# A Helical Minibinder for a Type III Secretion Chaperone

The target was a CesD/SycD/LcrH family type III secretion system chaperone from Burkholderiaceae, and the sequence used may represent just one domain of it. The binder was a miniprotein of 65 residues.

Target sequence: MDGRDLAGVYAYACQLFDANDYAGAQRFYQLLALLAPAQGDYWVALGLTCQRLSEHDDALACFERAASLCGDDPCLAYYSGLSHQLSGAPARAQAAFRAALARCAGRPEYQALAASVQRQVEPGLPRRPTPTETPR

Starting binder sequence: MEERRERYKQIKRLLFDLLEDLERAFFEPDDPPDPGFLRMIKEVIVQLKRLLRRIEEEMREEEEE

The predicted pose of the binder on its target:
């Protein structure tokens, strides 16, 4: 496969996505992922498209494949959290958002992402339970 | 072999479906045609046809065994 051939197809798929033709974009991103399965960008694009189509199981599988190729990118954990949230799995969404925040730590380039993810994270556990231990 | 042949069949089916949709979009545009968008569609059609010929040739060579 010539990289130039795929670049044009990718550009067209992105234009469909930007025009909100997610079903059309999905099919081109799927072709790209089949032709170049080691290119993490294609899996990210496919996953985001599935997410827009409310196909969250497929979106999560795509983000997981992208993570195996691209390491610990905080964006992938964030995208997974969004799919969990939108598919009615709030505990998994919170775990994924907290993982995304952890991956942002110490990385100034992710400060804007961290702020956005922080707004999704539920407050911590309620304050302490225990009254005084020893009565007088 | 069977896994590779099945992958090629999947790619070929997808290429046929996408080419059909692209040619419809090129010849039956919805709103006033955007010449830049039509040129982009035409270029993608050319690229997908090139890919399809390559896949068909590779499948033909594999079947000669």
């Amino acid at each position: 496969m010539d990289g130039r051939d795929l670049a044009g197809v990718y550009a067209y798929a992105c234009q469909l996505f930007d025009a909100n033709d997610y079903a059309g974009a999905q099919r081109f991103y799927q072709l790209l992922a089949l032709l170049a399965p080691a290119q993490g960008d294609y899996w990210v694009a496919l996953g985001l498209t599935c997410q827009r189509l409310s196909e969250h199981d497929d979106a999560l599988a795509c983000f997981e494949r992208a993570a195996s190729l691209c390491g610990d990118d905080p964006c992938l954990a964030y995208y997974s959290g969004l799919s969990h949230q939108l598919s009615g799995a709030p505990a998994r969404a919170q775990a994924a958002f907290r993982a995304a925040l952890a991956r942002c730590a110490g990385r100034p380039e992710y400060q804007a992402l961290a702020a956005s993810v922080q707004r999704q994270v539920e407050p911590g556990l309620p304050r302490r339970p225990t009254p005084t231990e020893t009565p007088r | 072999m069977e896994e590779r042949r099945e992958r090629y069949k999947q790619i070929k089916r997808l290429l046929f479906d996408l080419l059909e949709d692209l040619e419809r979009a090129f010849f039956e545009p919805d709103d006033p045609p955007d010449p830049g968008f039509l040129r982009m569609i035409k270029e993608v059609i050319v690229q997908l046809k090139r890919l399809l010929r390559r896949i068909e040739e590779e499948m033909r060579e594999e079947e000669e065994e």

The site lay on the target's N-terminal helices. It offered a nonpolar surface that included Met1, Tyr12, Phe28, Leu31, Leu34 and Leu35, together with the charged residues Asp5 and Arg27. Binder helix 1 ran along the target from Arg27 to Leu35, and binder helix 2 covered the stretch from Met1 to Gln15.

All structures were computer models, and every effect on binding was predicted from them rather than measured. Each design was made from, and compared with, the current lead, which was at first the starting sequence. Mutations always refer to the binder.

## The middle and margins of the binding face

Leu18Asp ranked lower than the starting design and was dropped. In helix 1, binder Leu18 had rested against target Arg27, Phe28 and Leu31. With aspartate there, the binder could not be placed reliably on the target. A short, charged side chain covers little nonpolar surface and is costly to remove from water, which probably outweighed any attraction to target Arg27.

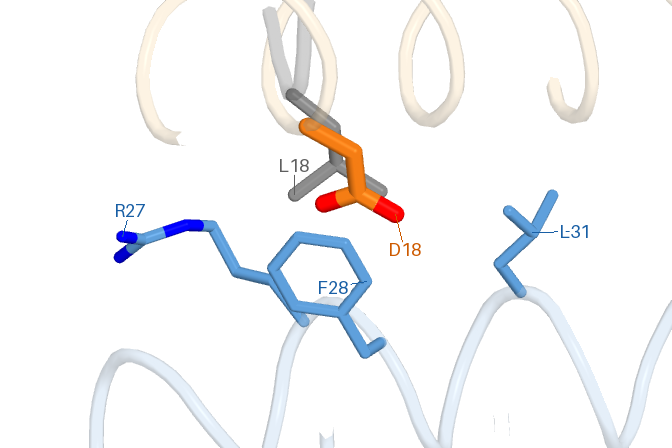
Leu18Asp beside target Arg27, Phe28 and Leu31, with the old side chain in gray, the new one in orange and target residues in blue. These views use one predicted model apiece and draw its polar contacts as dashes; the text counts only contacts that most of the models share.

Gln47Leu gave a large predicted gain and became the current lead. The glutamine in helix 2 had only grazed target Asp5, whereas leucine settled against both Asp5 and Gly8. Glycine has no side chain, so it leaves a shallow space on a helix that a nonpolar group can fill, and this was a likely source of the gain. Elsewhere, binder Arg54 reached target Met1 and binder Ile55 reached target Leu35, while binder Met40 lost touch with target Gln15.

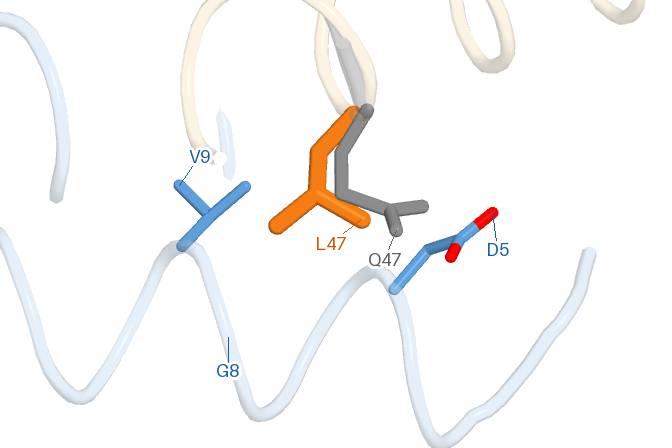
Gln47Leu with target Asp5, Gly8 and Val9.

With Arg7Gln, predicted affinity fell, and the arginine was kept. Near the start of helix 1, binder Arg7 had lain against target Leu34 and formed a hydrogen bond to its backbone. Glutamine made no lasting contact with the target. It can also donate hydrogen bonds, but it is shorter and apparently could not span the gap.

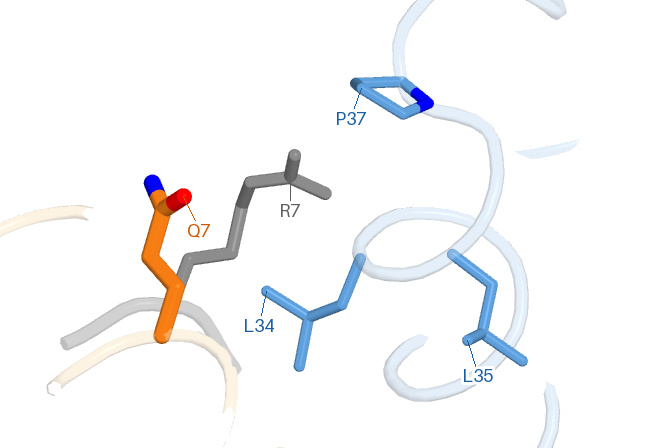
Arg7Gln with target Leu34, Leu35 and Pro37.

Leu18Ile was predicted to diminish binding and was set aside. Isoleucine still met target Arg27 and Phe28 but no longer reached Leu31, and binder Leu22 lost its contacts with target Tyr12 and Phe28. Isoleucine has the same atoms as leucine but branches closer to the backbone. The result suggested that shape mattered here as well as nonpolar character.

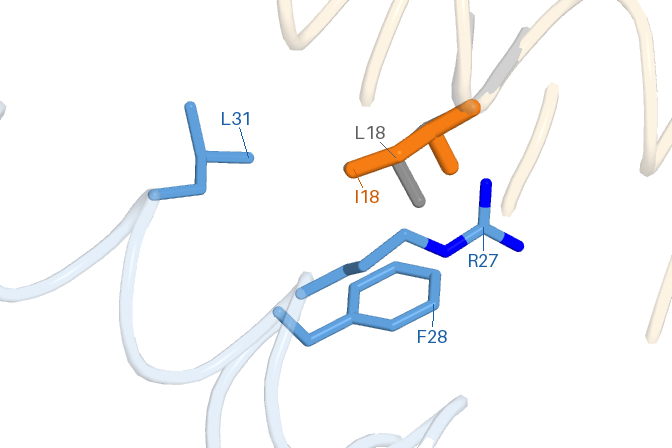
Leu18Ile with target Arg27, Phe28 and Leu31.

Phe27Ala ranked higher and joined Gln47Leu in the current lead. Neither side chain at this helix 1 position made persistent contact with the target, so the contacts did not explain the gain. An indirect effect on the binder's own structure was possible, since alanine favors helices.

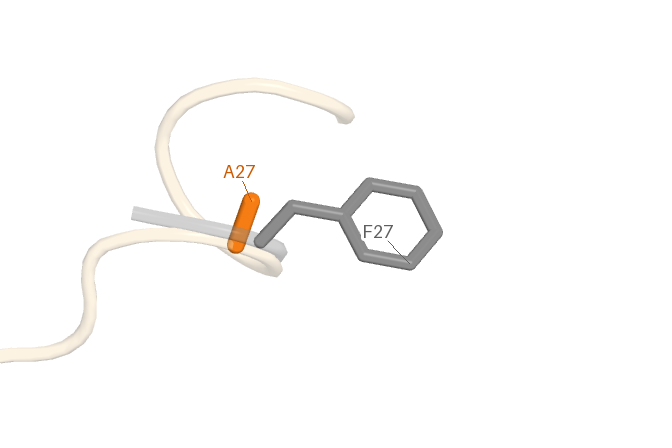
Phe27Ala, with no target residue near enough to be drawn.

## The nonpolar center and its polar rim

Leu48Arg brought a large predicted loss and was not adopted. Binder Leu48, in helix 2, had sat against the ring of target Phe28, and the arginine variant had no dependable modelled position on the target. A long, charged side chain was probably hard to accommodate in this nonpolar part of the interface.

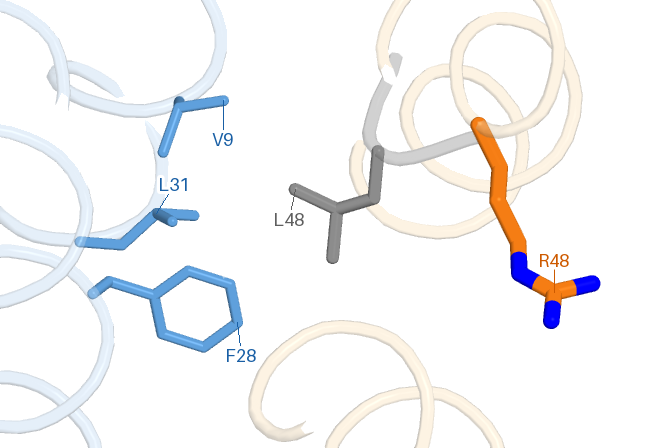
Leu48Arg, laid onto the earlier design's pose, with target Val9, Phe28 and Leu31.

Asp21Tyr ranked far lower, leaving the current lead unchanged. Binder Asp21, in helix 1, had formed a salt bridge with target Arg27. Tyrosine gave up that pairing and leaned on target Phe28 instead. Binder Phe37 also gained contact with target Tyr12, while binder Ile55 lost target Leu35. The new aromatic contacts appeared to be a poor exchange for the charge pair.

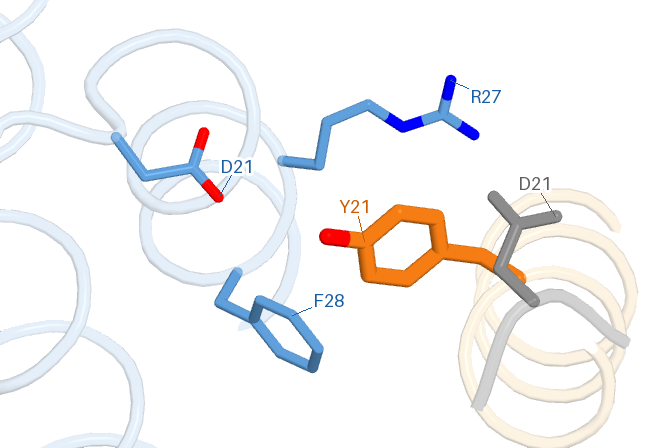
Binder mutation Asp21Tyr with the target's own Asp21, Arg27 and Phe28.

Predicted affinity fell steeply with Arg50Glu, which was discarded. In helix 2, binder Arg50 had formed a salt bridge with target Asp5. Glutamate held no contact with the target and placed a negative charge near another, where repulsion would be expected. Binder Phe37 and Ile41 gained contact with target Tyr12, and binder Ile55 again lost target Leu35. As with Asp21Tyr, added contact at target Tyr12 did not make up for the other changes.

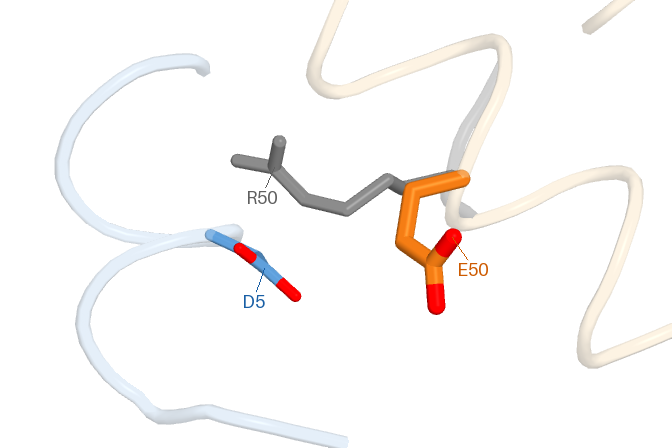
Arg50Glu with target Asp5.

Gln10Tyr produced a predicted loss, so the glutamine stayed. Both side chains at this helix 1 position lay against target Leu34, and tyrosine added a hydrogen bond to target Gln30. The contacts therefore offered no explanation for the loss. In general, a hydrogen bond near the surface may add little, because both partners could otherwise bond to water.

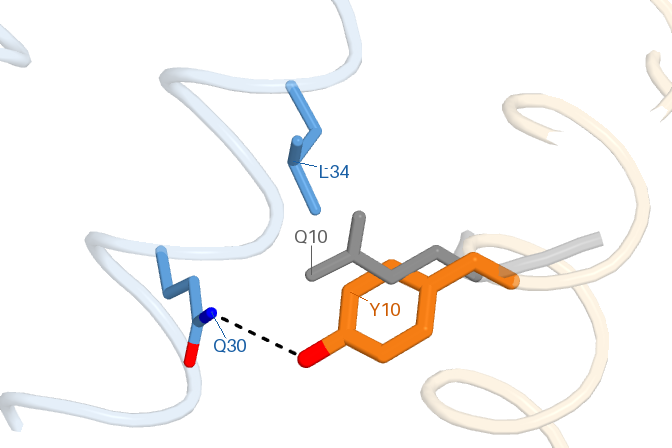
Gln10Tyr with target Gln30 and Leu34.

Leu18Glu was predicted to diminish binding greatly and was rejected. In the model of the current lead, binder Leu18 touched target Arg27 and Phe28. Glutamate kept these contacts and formed a salt bridge with Arg27, but the bridge from binder Asp21 to that same arginine disappeared, as did the contact between binder Leu22 and target Phe28. Glutamate thus seemed to replace an existing charge pair while bringing a charge next to an aromatic ring. Neither acidic residue had proved a good substitute for leucine.

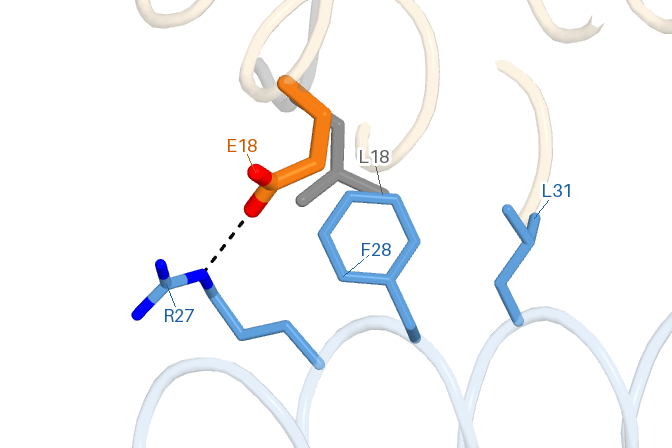
Leu18Glu with target Arg27, Phe28 and Leu31.

Arg50Leu ranked far below the current lead and went no further. The salt bridge to target Asp5 was lost, and leucine found no stable contact in its place. Because leucine is neutral, repulsion could not explain this result. Together, the glutamate and leucine variants pointed to the value of the arginine's own pairing with target Asp5.

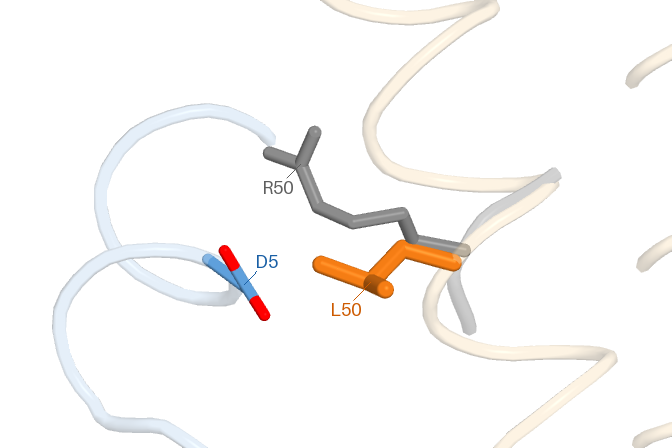
Arg50Leu with target Asp5.

## Along the two helices

Asp21Glu, Arg50Phe and Leu51Phe together gave a large predicted loss, and none was kept. In the current lead, binder Asp21 and Arg50 paired with target Arg27 and Asp5, and binder Leu51 lay against target Met1 and Asp5. The new design could not be docked with any certainty. Removing Arg50 had already been costly on its own and might have been enough, so the separate effects of the longer acid at 21 and the ring at 51 remained unknown.

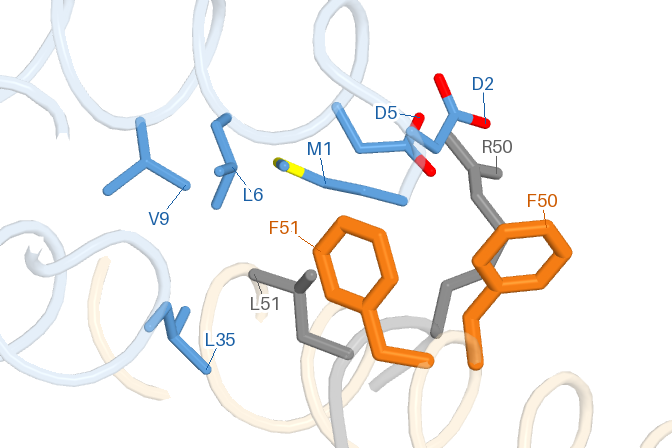
Leu51Phe and Arg50Phe with target Met1, Asp2, Asp5, Leu6, Val9 and Leu35.

The combination of Ile11Val, Leu18Tyr and Leu51Tyr ranked much lower and was dropped. Binder Ile11 had contacted target Leu34 and Leu35, binder Leu18 had met target Arg27 and Phe28, and binder Leu51 had covered target Met1 and Asp5. No trustworthy arrangement of the complex emerged. Valine might have left a gap, or the tyrosines might have crowded the interface, but the loss could not be assigned to any one mutation.

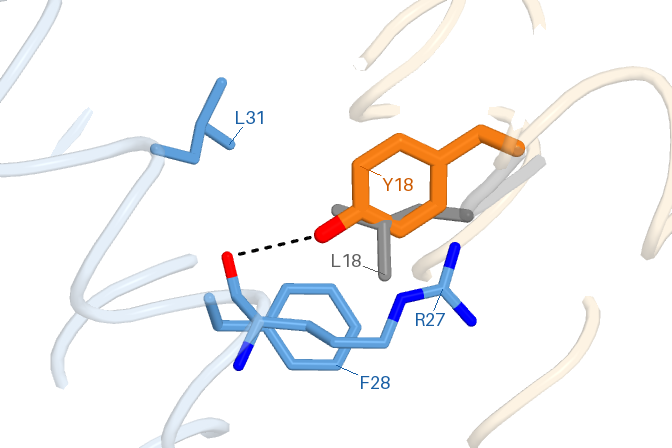
Leu18Tyr with target Arg27, Phe28 and Leu31.

For Leu22Lys, predicted affinity dropped sharply, and the leucine was retained. Binder Leu22, in helix 1, had adjoined target Phe28, while the lysine variant gave no reliable model of binding. As at position 48, putting a positive charge beside this nonpolar ring was a likely cause.

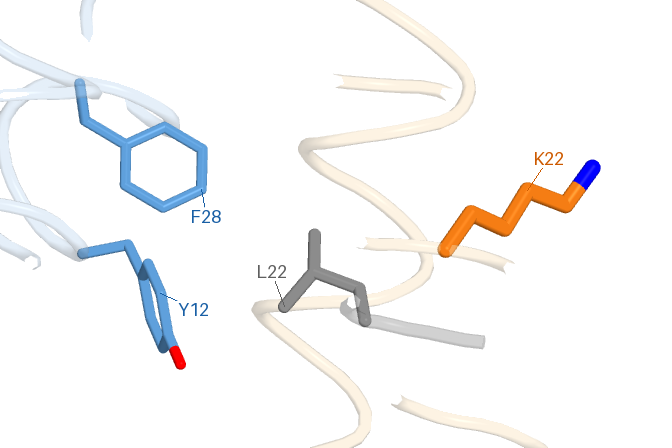
Leu22Lys with target Tyr12 and Phe28.

## The surface from target Met1 to Tyr12

Met40Thr, Arg54Ala and Ile55Val were together predicted to boost binding, and all three entered the current lead. Each put a smaller side chain on helix 2. Binder Thr40 kept the contact with target Tyr12, and binder Ala54 kept the one with target Met1. Binder Val55 only brushed target Met1 and Leu35, which isoleucine had contacted more fully, and binder Leu22 lost its contact with target Phe28. These changes did not account for the gain. Smaller side chains may have let the helix sit more comfortably, but no single mutation could be credited.

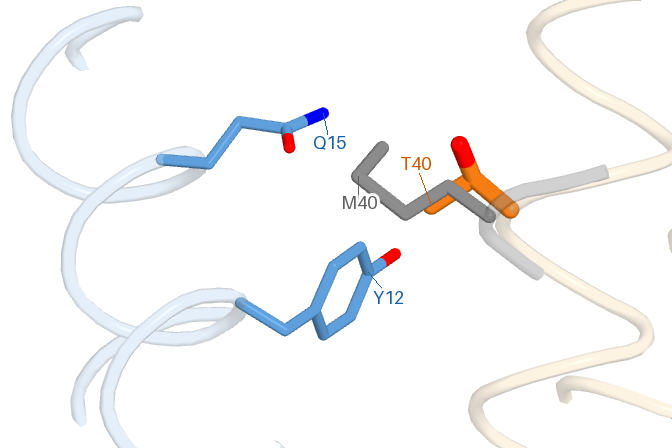
Met40Thr with target Tyr12 and Gln15.

Asp17Glu, Ile41Leu and Leu51Ile left predicted affinity essentially unchanged, so the current lead stood. Before and after mutation, binder position 17 only skimmed target Arg27, and binder position 41 only skimmed target Tyr12. Binder Ile51 met target Met1, Asp5 and Leu35, just as leucine had. Binder Leu18 regained target Leu31 and binder Leu22 regained target Phe28, without a net benefit. Each mutation preserved charge or nonpolar character, which may explain why the set was tolerated, although opposing effects could have cancelled.

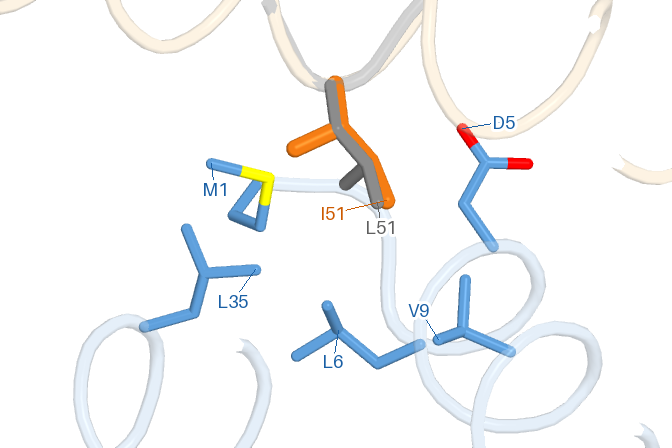
Leu51Ile with target Met1, Asp5, Leu6, Val9 and Leu35.

Leu48Arg, now made in the lead with the smaller helix 2 side chains, again ranked far lower and was not kept. Binder Leu48 had still rested on target Phe28, and arginine once more left the binder's placement uncertain. The same result in two backgrounds strengthened the inference that this spot was ill suited to a long, charged residue.

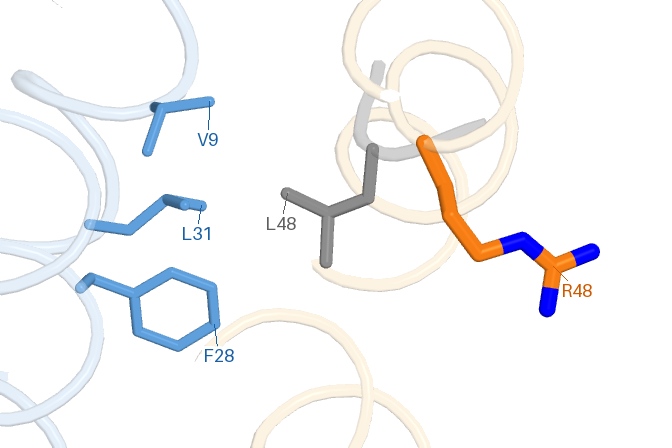
Leu48Arg with target Val9, Phe28 and Leu31.

## The interface as a whole

The best design overall carried Phe27Ala, Met40Thr, Gln47Leu, Arg54Ala and Ile55Val. It ranked far higher than the starting design, and its interface was predicted with confidence.

Final binder sequence: MEERRERYKQIKRLLFDLLEDLERAFAEPDDPPDPGFLRTIKEVIVLLKRLLRAVEEEMREEEEE

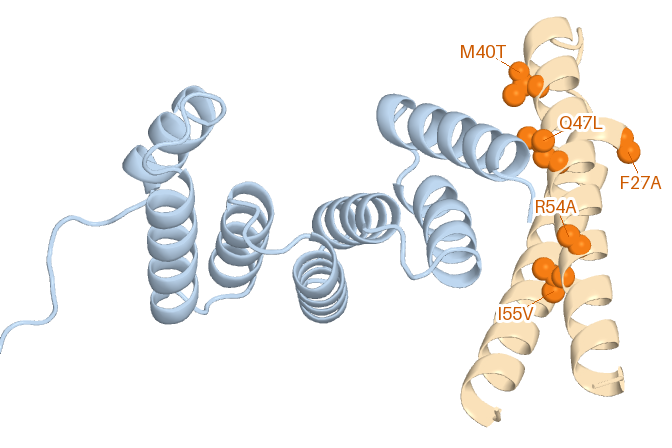
The final complex, with the target in pale blue, the binder in pale orange and the side chains that differ from the start as orange spheres.

The predictions favored a nonpolar center built from medium-sized aliphatic side chains. Leucine was preferred at binder positions 18, 22 and 48, around target Phe28, and at 47, where it lay over target Asp5, Gly8 and Val9. Binder Ile11, Leu14, Leu15, Val44 and Leu51 completed this surface, although none was tested alone.

At the rim, the predictions favored binder Asp21 opposite target Arg27, binder Arg50 opposite target Asp5, and binder Arg7 reaching the backbone of target Leu34. Smaller residues at binder positions 40, 54 and 55 were favored as a group, as was alanine at 27, away from the target.

The changes to avoid, on these predictions, were placing a charge at binder position 18, 22 or 48, removing either salt bridge, and shortening Arg7. Even isoleucine at 18 was disfavored, and tyrosine at 10 or 21 ranked lower despite making new contacts.